Engineer: A histidine, met by both greasy and acidic binder side chains, marks this site on tritrans,polycis-undecaprenyl-diphosphate synthase (geranylgeranyl-diphosphate specific).

The target sequence is: MKGKLESLVDKNNLPAHIVVIMDGNGRWAKQKGLDRISGHREGMKSVRAVVKGAGELGVNNLTLFAFSAQNWKRPKAEVDALMELLKHFLKKETDKLIENDIRLNAIGRLWELPKHVNEVLENTIRKTKHCKGLTLTLALSYGGREEIVDATKKMISQHNNMHKEINQTNFSKFLYTQDLPEPDLLIRTSGELRLSNFMLWQLAYTEIYVTKTLWPNFRKRHLIKAILNYQGRERRFGLTGDQIKKREVI

The starting minibinder, 65 residues long, is: MPNLEKSFRPLLFLIVFLIDWPFFPKGPEAGEQYNEFLERFVKARKEGDYEAFDKYVEDFLSLGE

Backbone model:
């Protein structure tokens, strides 16, 4: 359904890269008296709505914070089981990503994933690389502090073969996100105003949209509202703040 | 036009599950549906045969449609 809100989106001022911290699945299920996994089932519909909606609106990059570096603190057997599930579904669903013209990508300490899981992930990324639609990036084994440390180590290990100035542009080439535009819009659901160690370097100029909407309730209309809010704000690195017309959000 | 409504639902479900799994409660608060999901996965993994599990997942994800 193409509502009035969607028609207000300025196609010439889309965020090039939207990043999402999804939250509220457990709370949603608890509020409804349902098994907790029901919140994840409903939240899957929300991921589908956002992936489809971002693609339909013409957003080129969507990144989901899916598995943090802190998640390795859980028992290894539990983590390994979840990683086997990831492998299984990646193998099973690769053709469907291609059918939807979705390029899969991943960022994080991917080498910390079990080798066989990482191999399947890399294969899926390779097979979808020719796709021309939305790039869907999963942050797996990801931590922003860890990323900066890893980038620093990588840069130091190359110092004897580089005589380039150390600056923001050259440093950014060592981040996991070197091939992605810096995020323009961060969406965090469930009313939490914090970054949770997500993209600490890259968010420097990112517009942050915090909504009380729980993730299982998040749909295309909420994505559109977040984009309209982004379009009504002065961009920090732009000079058009006084001249930008505010967009109607309803 | 691709039919995204049915495409890669199990992968999208897993993405959401990974986010909350570190905080997932144990025992009764996990609920019978979670425990059945886990039991069926463990069996499939142990046997190396996911056919029954994949059917279970599709049925499970169709609830509430």
């Amino acid at each position: 359904m193409k509502g009035k809100l969607e028609s207000l989106v300025d196609k010439n001022n889309l965020p090039a890269h939207i990043v999402v911290i999804m939250d509220g699945n457990g709370r949603w299920a608890k509020q409804k008296g349902l098994d907790r996994i029901s919140g994840h089932r409903e939240g899957m519909k929300s991921v589908r709505a956002v992936v489809k909606g971002a693609g339909e609106l013409g957003v080129n990059n969507l990144t989901l914070f899916a598995f943090s570096a802190q998640n390795w603190k859980r028992p290894k057997a539990e983590v390994d089981a979840l990683m086997e599930l990831l492998k299984h579904f990646l193998k099973k669903e690769t053709d469907k990503l291609i059918e939807n013209d979705i390029r899969l990508n991943a960022i994080g300490r991917l080498w910390e994933l079990p080798k066989h899981v990482n191999e399947v992930l890399e294969n899926t990324i390779r097979k979808t690389k020719h796709c021309k639609g939305l790039t869907l990036t999963l942050a797996l084994s990801y931590g922003g502090r860890e990323e900066i440390v890893d980038a620093t180590k990588k840069m130091i290990s190359q110092h004897n073969n580089m005589h380039k100035e150390i600056n923001q542009t050259n440093f950014s080439k060592f981040l996991y996100t070197q091939d992605l535009p810096e995020p323009d819009l961060l969406i965090r659901t469930s009313g939490e105003l914090r970054l949770s160690n997500f993209m600490l370097w890259q968010l420097a100029y990112t517009e942050i949209y915090v909504t009380k909407t729980l993730w299982p309730n998040f749909r295309k209309r909420h994505l559109i509202k977040a984009i309209l809010n982004y379009q009504g704000r002065e961009r920090r690195f732009g000079l058009t703040g006084d001249q930008i017309k505010k967009r109607e959000v309803i | 036009m691709p039919n995204l409504e049915k495409s890669f639902r199990p992968l999208l479900f897993l993405i959401v599950f990974l986010i909350d799994w570190p905080f997932f409660p144990k025992g009764p608060e996990a609920g019978e549906q979670y425990n059945e999901f886990l039991e069926r996965f463990v069996k499939a993994r142990k046997e190396g045969d996911y056919e029954a599990f994949d059917k279970y997942v599709e049925d499970f994800l169709s609830l509430g449609e």

How do they fit together?

Analyst: The structures and binding effects here are all model predictions, and experiments might show otherwise. That histidine is target H40. The binder's first helix lies against it and against hydrophobic target residues such as M44, L82 and F89, while the other two helices cover the flanks. Each round is compared with the parent, the best design so far.

Engineer: What does E29→Q do, in the loop after the binder's first helix?

Analyst: It underperforms in silico, so the start remains the parent. Neither glutamate nor glutamine holds a lasting contact with the target. Binder F37 gains packing against target L85, but the contacts don't explain the decline.

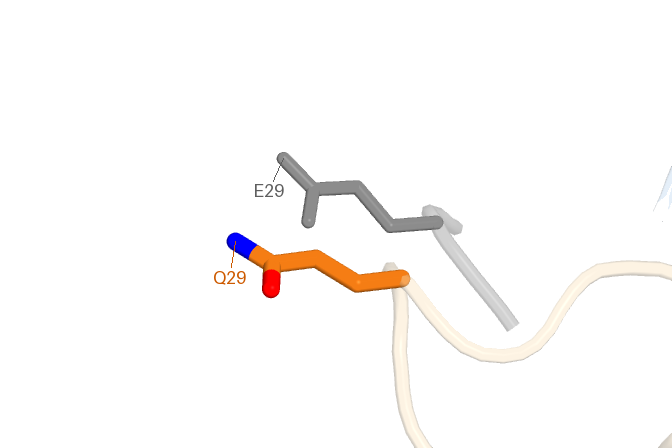
The E29→Q site has no target residue near enough to draw; close-ups show old side chains in gray, new ones in orange and target residues in blue. Only one of the repeated predictions is pictured each time, with dashes for its possible hydrogen bonds; the text counts only contacts that most of the models share.

Engineer: And F23→N/F24→I, where the first helix ends?

Analyst: Predicted affinity is higher, and this becomes the parent. Binder F23 only grazes target R36 and R74, and N23 still brushes R36. At position 24, isoleucine keeps the packing on target H40, gives up R36 and adds a backbone hydrogen bond to R74. Binder D20 picks up the packing against R36. Smaller side chains may settle better in this polar corner, though neither change can be credited alone.

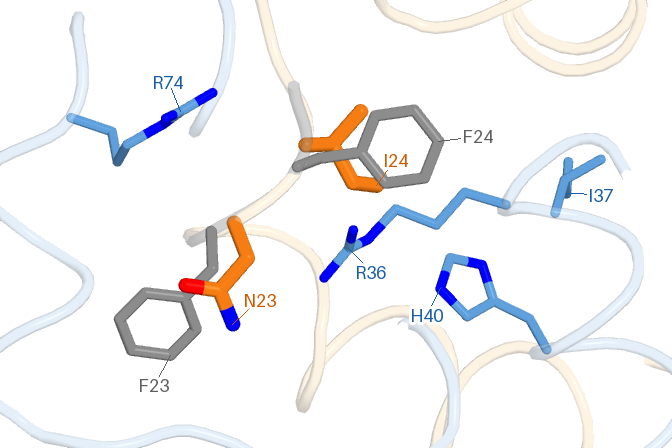
F23→N/F24→I is shown with target R36, I37, H40 and R74.

Engineer: How about N3→S/P22→D, in the opening loop and late in the first helix?

Analyst: The pair is disfavored by the calculation and is dropped. Position 3 hardly reaches the target either way. D22 keeps proline's contacts with target N71 and R74 and adds a hydrogen bond to N71, while binder D20 loses its packing on target R36. Proline's rigidity may be worth more than the added bond, but this round doesn't separate the changes.

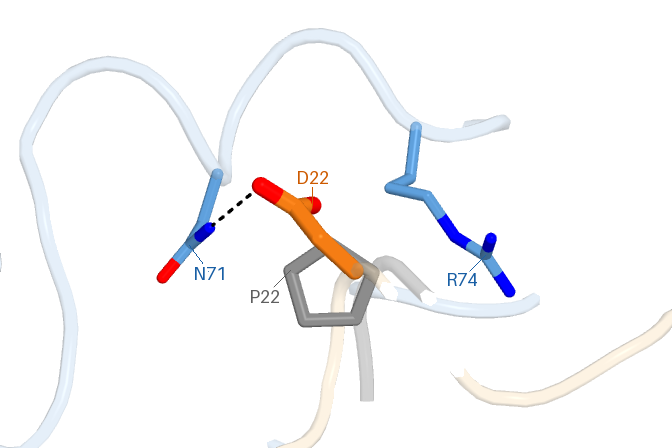
P22→D is shown beside target N71 and R74.

Engineer: What happens with M1→I, at the binder's tip?

Analyst: Predicted affinity is about the same, and the parent stays. Methionine rests against target G55, I102 and L134, whereas isoleucine finds no stable partner. Other contacts appear, including a salt bridge from binder K26 to target E78. Either these compensate or the tip contributes little.

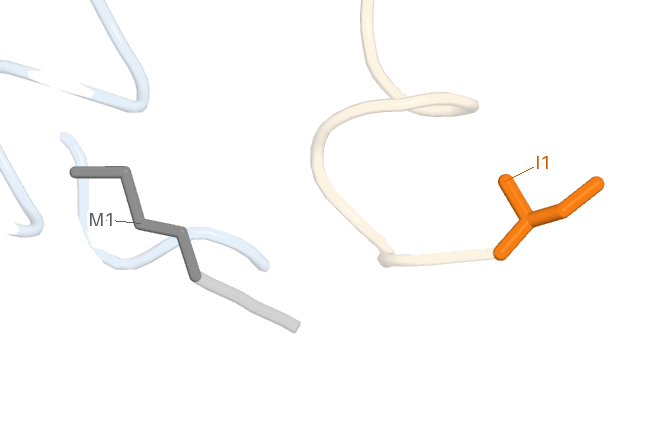
M1→I is shown with the old binder laid onto the new pose and no target residue close enough to draw.

Engineer: Take L4→K/Q33→Y, in the opening loop and second helix.

Analyst: That is expected to be a far weaker binder, so neither is kept. In the parent, L4 sits against target V51, K52 and N100, and Q33 hydrogen-bonds to target S38 and, through backbone, to D35. The variant cannot be placed reliably, leaving its contacts unknown. Lysine could be repelled by K52, and tyrosine could be too bulky for glutamine's polar niche.

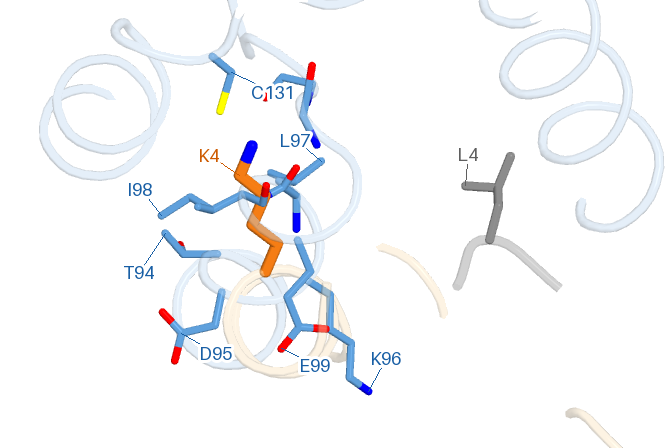
L4→K is laid onto the earlier design's pose, with target residues including K96, L97, E99 and I102.

Engineer: What of P10→S, early in the first helix?

Analyst: It performs about level with the parent in silico, and proline stays. Both residues lean on target F89. Serine trades proline's packing against target E93 for a hydrogen bond to K92, which looks like an even exchange.

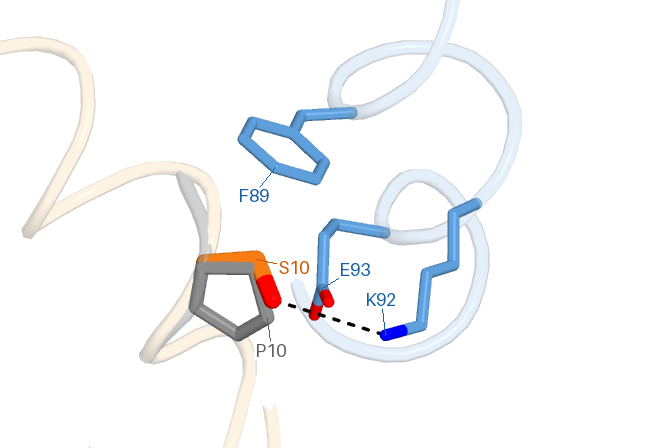
P10→S appears with target F89, K92 and E93.

Engineer: How does V16→R/I24→V fare, in the first helix and the loop beyond?

Analyst: It is predicted to impair binding severely and is set aside. The parent's V16 fits against target H40 and G43, and its I24 also touches H40. No dependable pose emerges for the variant. A glycine lets a neighboring helix approach closely, so a long, charged arginine plausibly lacks room opposite G43. Shortening I24 may cost something too.

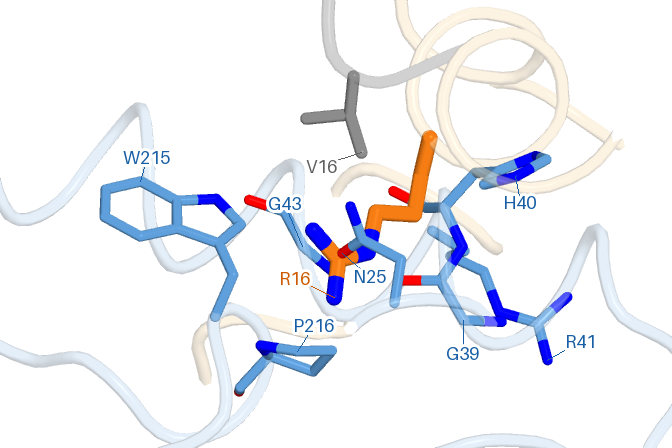
V16→R is laid onto the earlier design's pose, near target N25, H40, G43 and W215.

Engineer: And R9→W, at the start of the first helix?

Analyst: Predicted affinity is lower, so arginine stays. R9 lies along target M44, although close to the like charge of R48. Tryptophan removes that charge but packs instead against target K96, L97, N100 and I102, the patch binder F8 occupies in the starting design. Binder F8 loses its backbone hydrogen bond to target E93, and binder L11 loses its packing there. The large ring may be unsettling its neighbors.

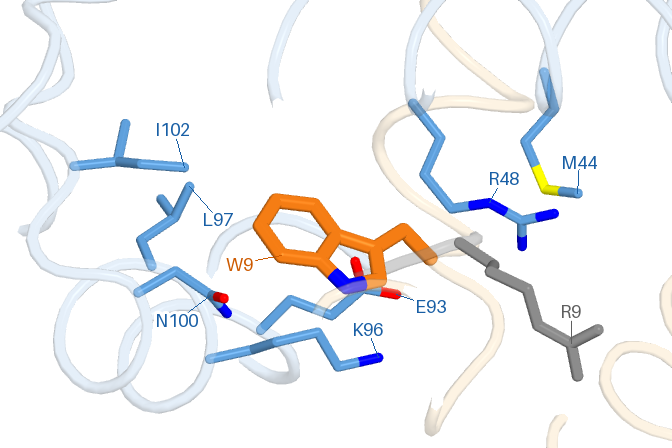
R9→W is shown with target M44, R48, E93, K96, L97, N100 and I102.

Engineer: What does R45→M do in the second helix?

Analyst: It underperforms the parent in silico and isn't carried forward. Arginine lies against target E84, while methionine touches A81 and L85 as well. Elsewhere, binder L11 loses target L90 and binder D20 loses target R36. A positive side chain probably suits the acidic E84 better than extra hydrophobic contact does.

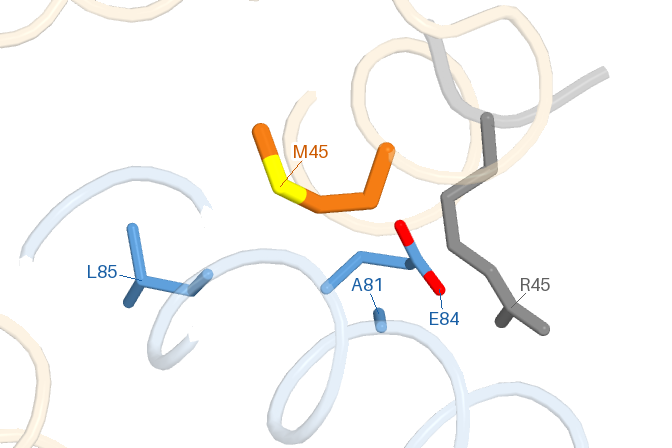
R45→M is shown by target A81, E84 and L85, with the old binder laid onto the new pose.

Engineer: Back in the first helix, what about F17→I?

Analyst: The calculation favors it, and I17 joins N23 and I24 in the parent. Phenylalanine spans target H40 and L82, whereas isoleucine touches only H40. Binder R9 and Y34 gain packing on target R48 and I37, respectively, while some packing on target L64, F67 and R36 disappears. A compact side chain may fit more easily beside H40, but the contacts alone don't account for the gain.

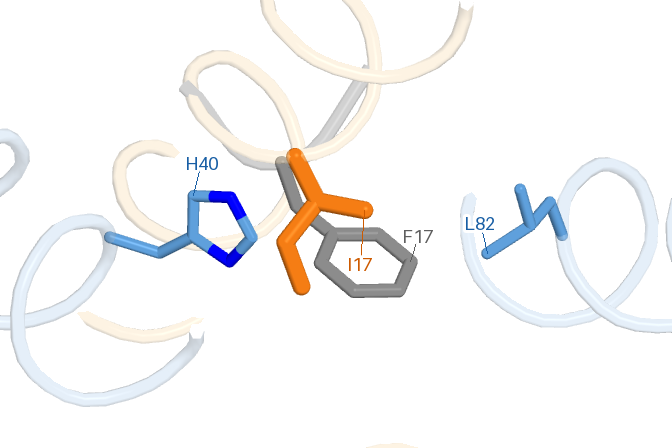
F17→I is shown with target H40 and L82.

Engineer: What comes of F13→S/L14→R, in the same helix?

Analyst: Predicted affinity is far lower, and the parent stands. Its F13 covers target I37, H40, R41 and M44, and its L14 meets target L85, L86 and F89. The variant has no trustworthy bound arrangement. Serine would remove a broad packing surface, and arginine would put charge into an oily patch. Either could explain the loss.

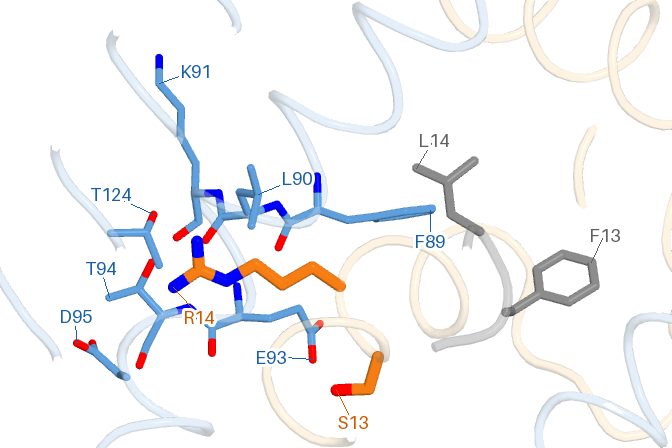
F13→S/L14→R is laid onto the earlier design's pose, with target residues including F89, L90 and E93.

Engineer: And E5→D/D54→L, in the opening loop and third helix?

Analyst: This pair is strongly disfavored by the calculation and is discarded. In the parent, E5 makes a backbone hydrogen bond with target R48, while D54 hydrogen-bonds to target H88 and lies against K92. The variant's placement is too uncertain to read. Leucine cannot make aspartate's side-chain bond or complement the lysine's charge, though the shorter residue at position 5 may share the blame.

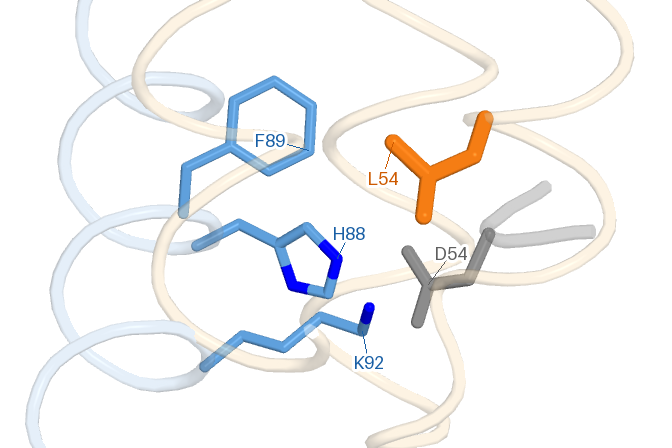
D54→L is laid onto the earlier design's pose, beside target H88, F89 and K92.

Engineer: How does V16→H/Y50→L compare, in the first and third helices?

Analyst: It underperforms by a wide margin in silico, so the parent is unchanged. H16 keeps valine's contacts with target H40 and G43, reaches V47 and W215, and hydrogen-bonds to N25. L50 touches target H88, as tyrosine does. However, binder R9, P10 and Y34 lose packing on target R48, E93 and I37. Histidine may wedge the helix out of position. That would fit the arginine round, although neither round changes position 16 alone.

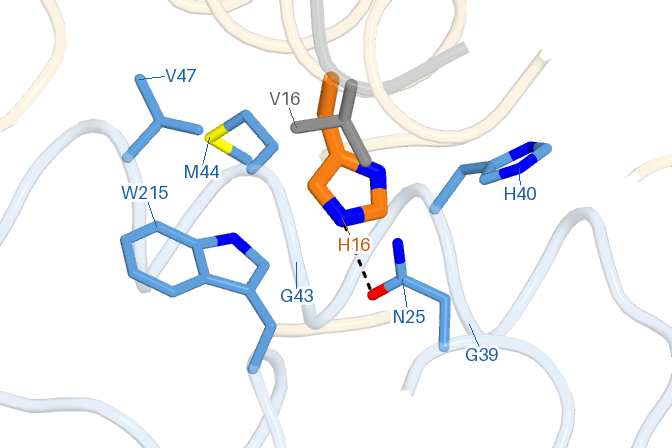
V16→H is shown among target residues including N25, H40, G43, V47 and W215.

Engineer: What about F41→M, in the second helix?

Analyst: Predicted binding is essentially unchanged, and phenylalanine is retained. F41 lies over target E84, L85 and H88, while methionine keeps L85 and shifts toward A81 and L82. Gains elsewhere, such as binder Y50 on target L85, come with losses, such as binder F53 on target F89. This surface seems to accept either hydrophobic shape.

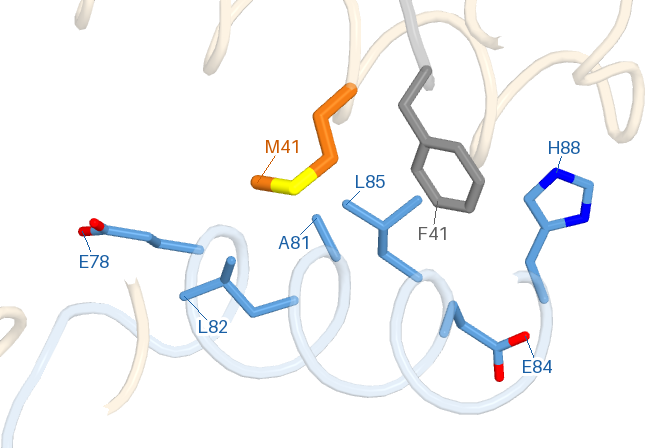
F41→M appears with target E78, A81, L82, E84, L85 and H88.

Engineer: And W21→L, late in the first helix?

Analyst: It is predicted to improve binding and is carried forward. Leucine keeps tryptophan's packing on target F67, N71, R74 and L82 and the backbone hydrogen bond to R74. It gives up target V79 and E78, including a hydrogen bond to the latter. Binder L18, I19 and K26 gain contact with target F67, F65 and P75, respectively, though binder R9, P22 and Y34 lose some packing. The smaller side chain may let this end of the helix seat more closely.

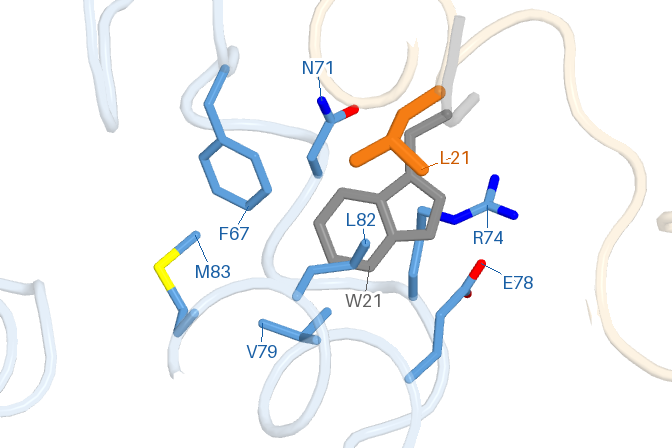
W21→L is shown with target residues including F67, N71, R74, E78 and L82.

Engineer: Which design comes out best overall?

Analyst: The one carrying F17→I/W21→L/F23→N/F24→I. It is expected to be a much stronger binder than the start, and its interface is modelled with confidence.

Its sequence is: MPNLEKSFRPLLFLIVILIDLPNIPKGPEAGEQYNEFLERFVKARKEGDYEAFDKYVEDFLSLGE

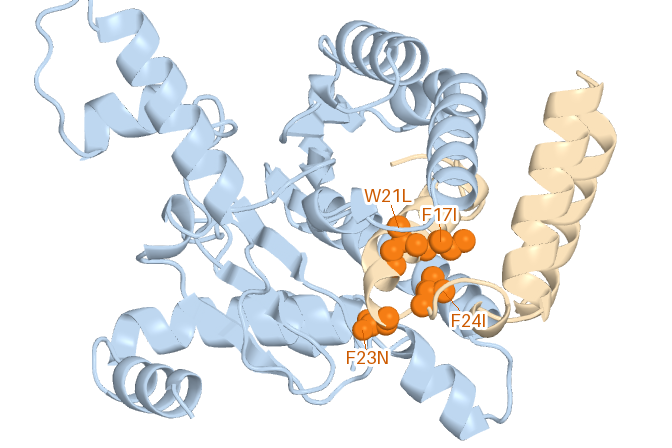
The whole final complex is shown with the target in pale blue, the binder in pale orange and the side chains that differ from the start as orange spheres.

Engineer: So what does this target want from a binder?

Analyst: The predictions favor a hydrophobic first helix at the core, with binder F13 over target I37 and M44, binder L14 against target L85, L86 and F89, and a small residue like valine at 16, opposite target G43. They prefer aliphatic side chains to large rings at binder positions 17 and 21, and favor N23 with I24 as a pair. Around that core, the best model matches charges, with salt bridges from binder D20, R45 and D54 to target R36, E84 and K92, respectively.

Binder positions 1, 10 and 41 tolerate the substitutions tried, whereas tryptophan at 9, glutamine at 29 and methionine at 45 are disfavored. The steepest predicted losses all come from paired changes, so their warnings are less certain: avoid positive charge at 4 or 14, bulk at 16, and losing the ring at 13 or the acid at 54. Across this site, extra contacts alone do not raise predicted affinity, and matching size and charge appears to matter more.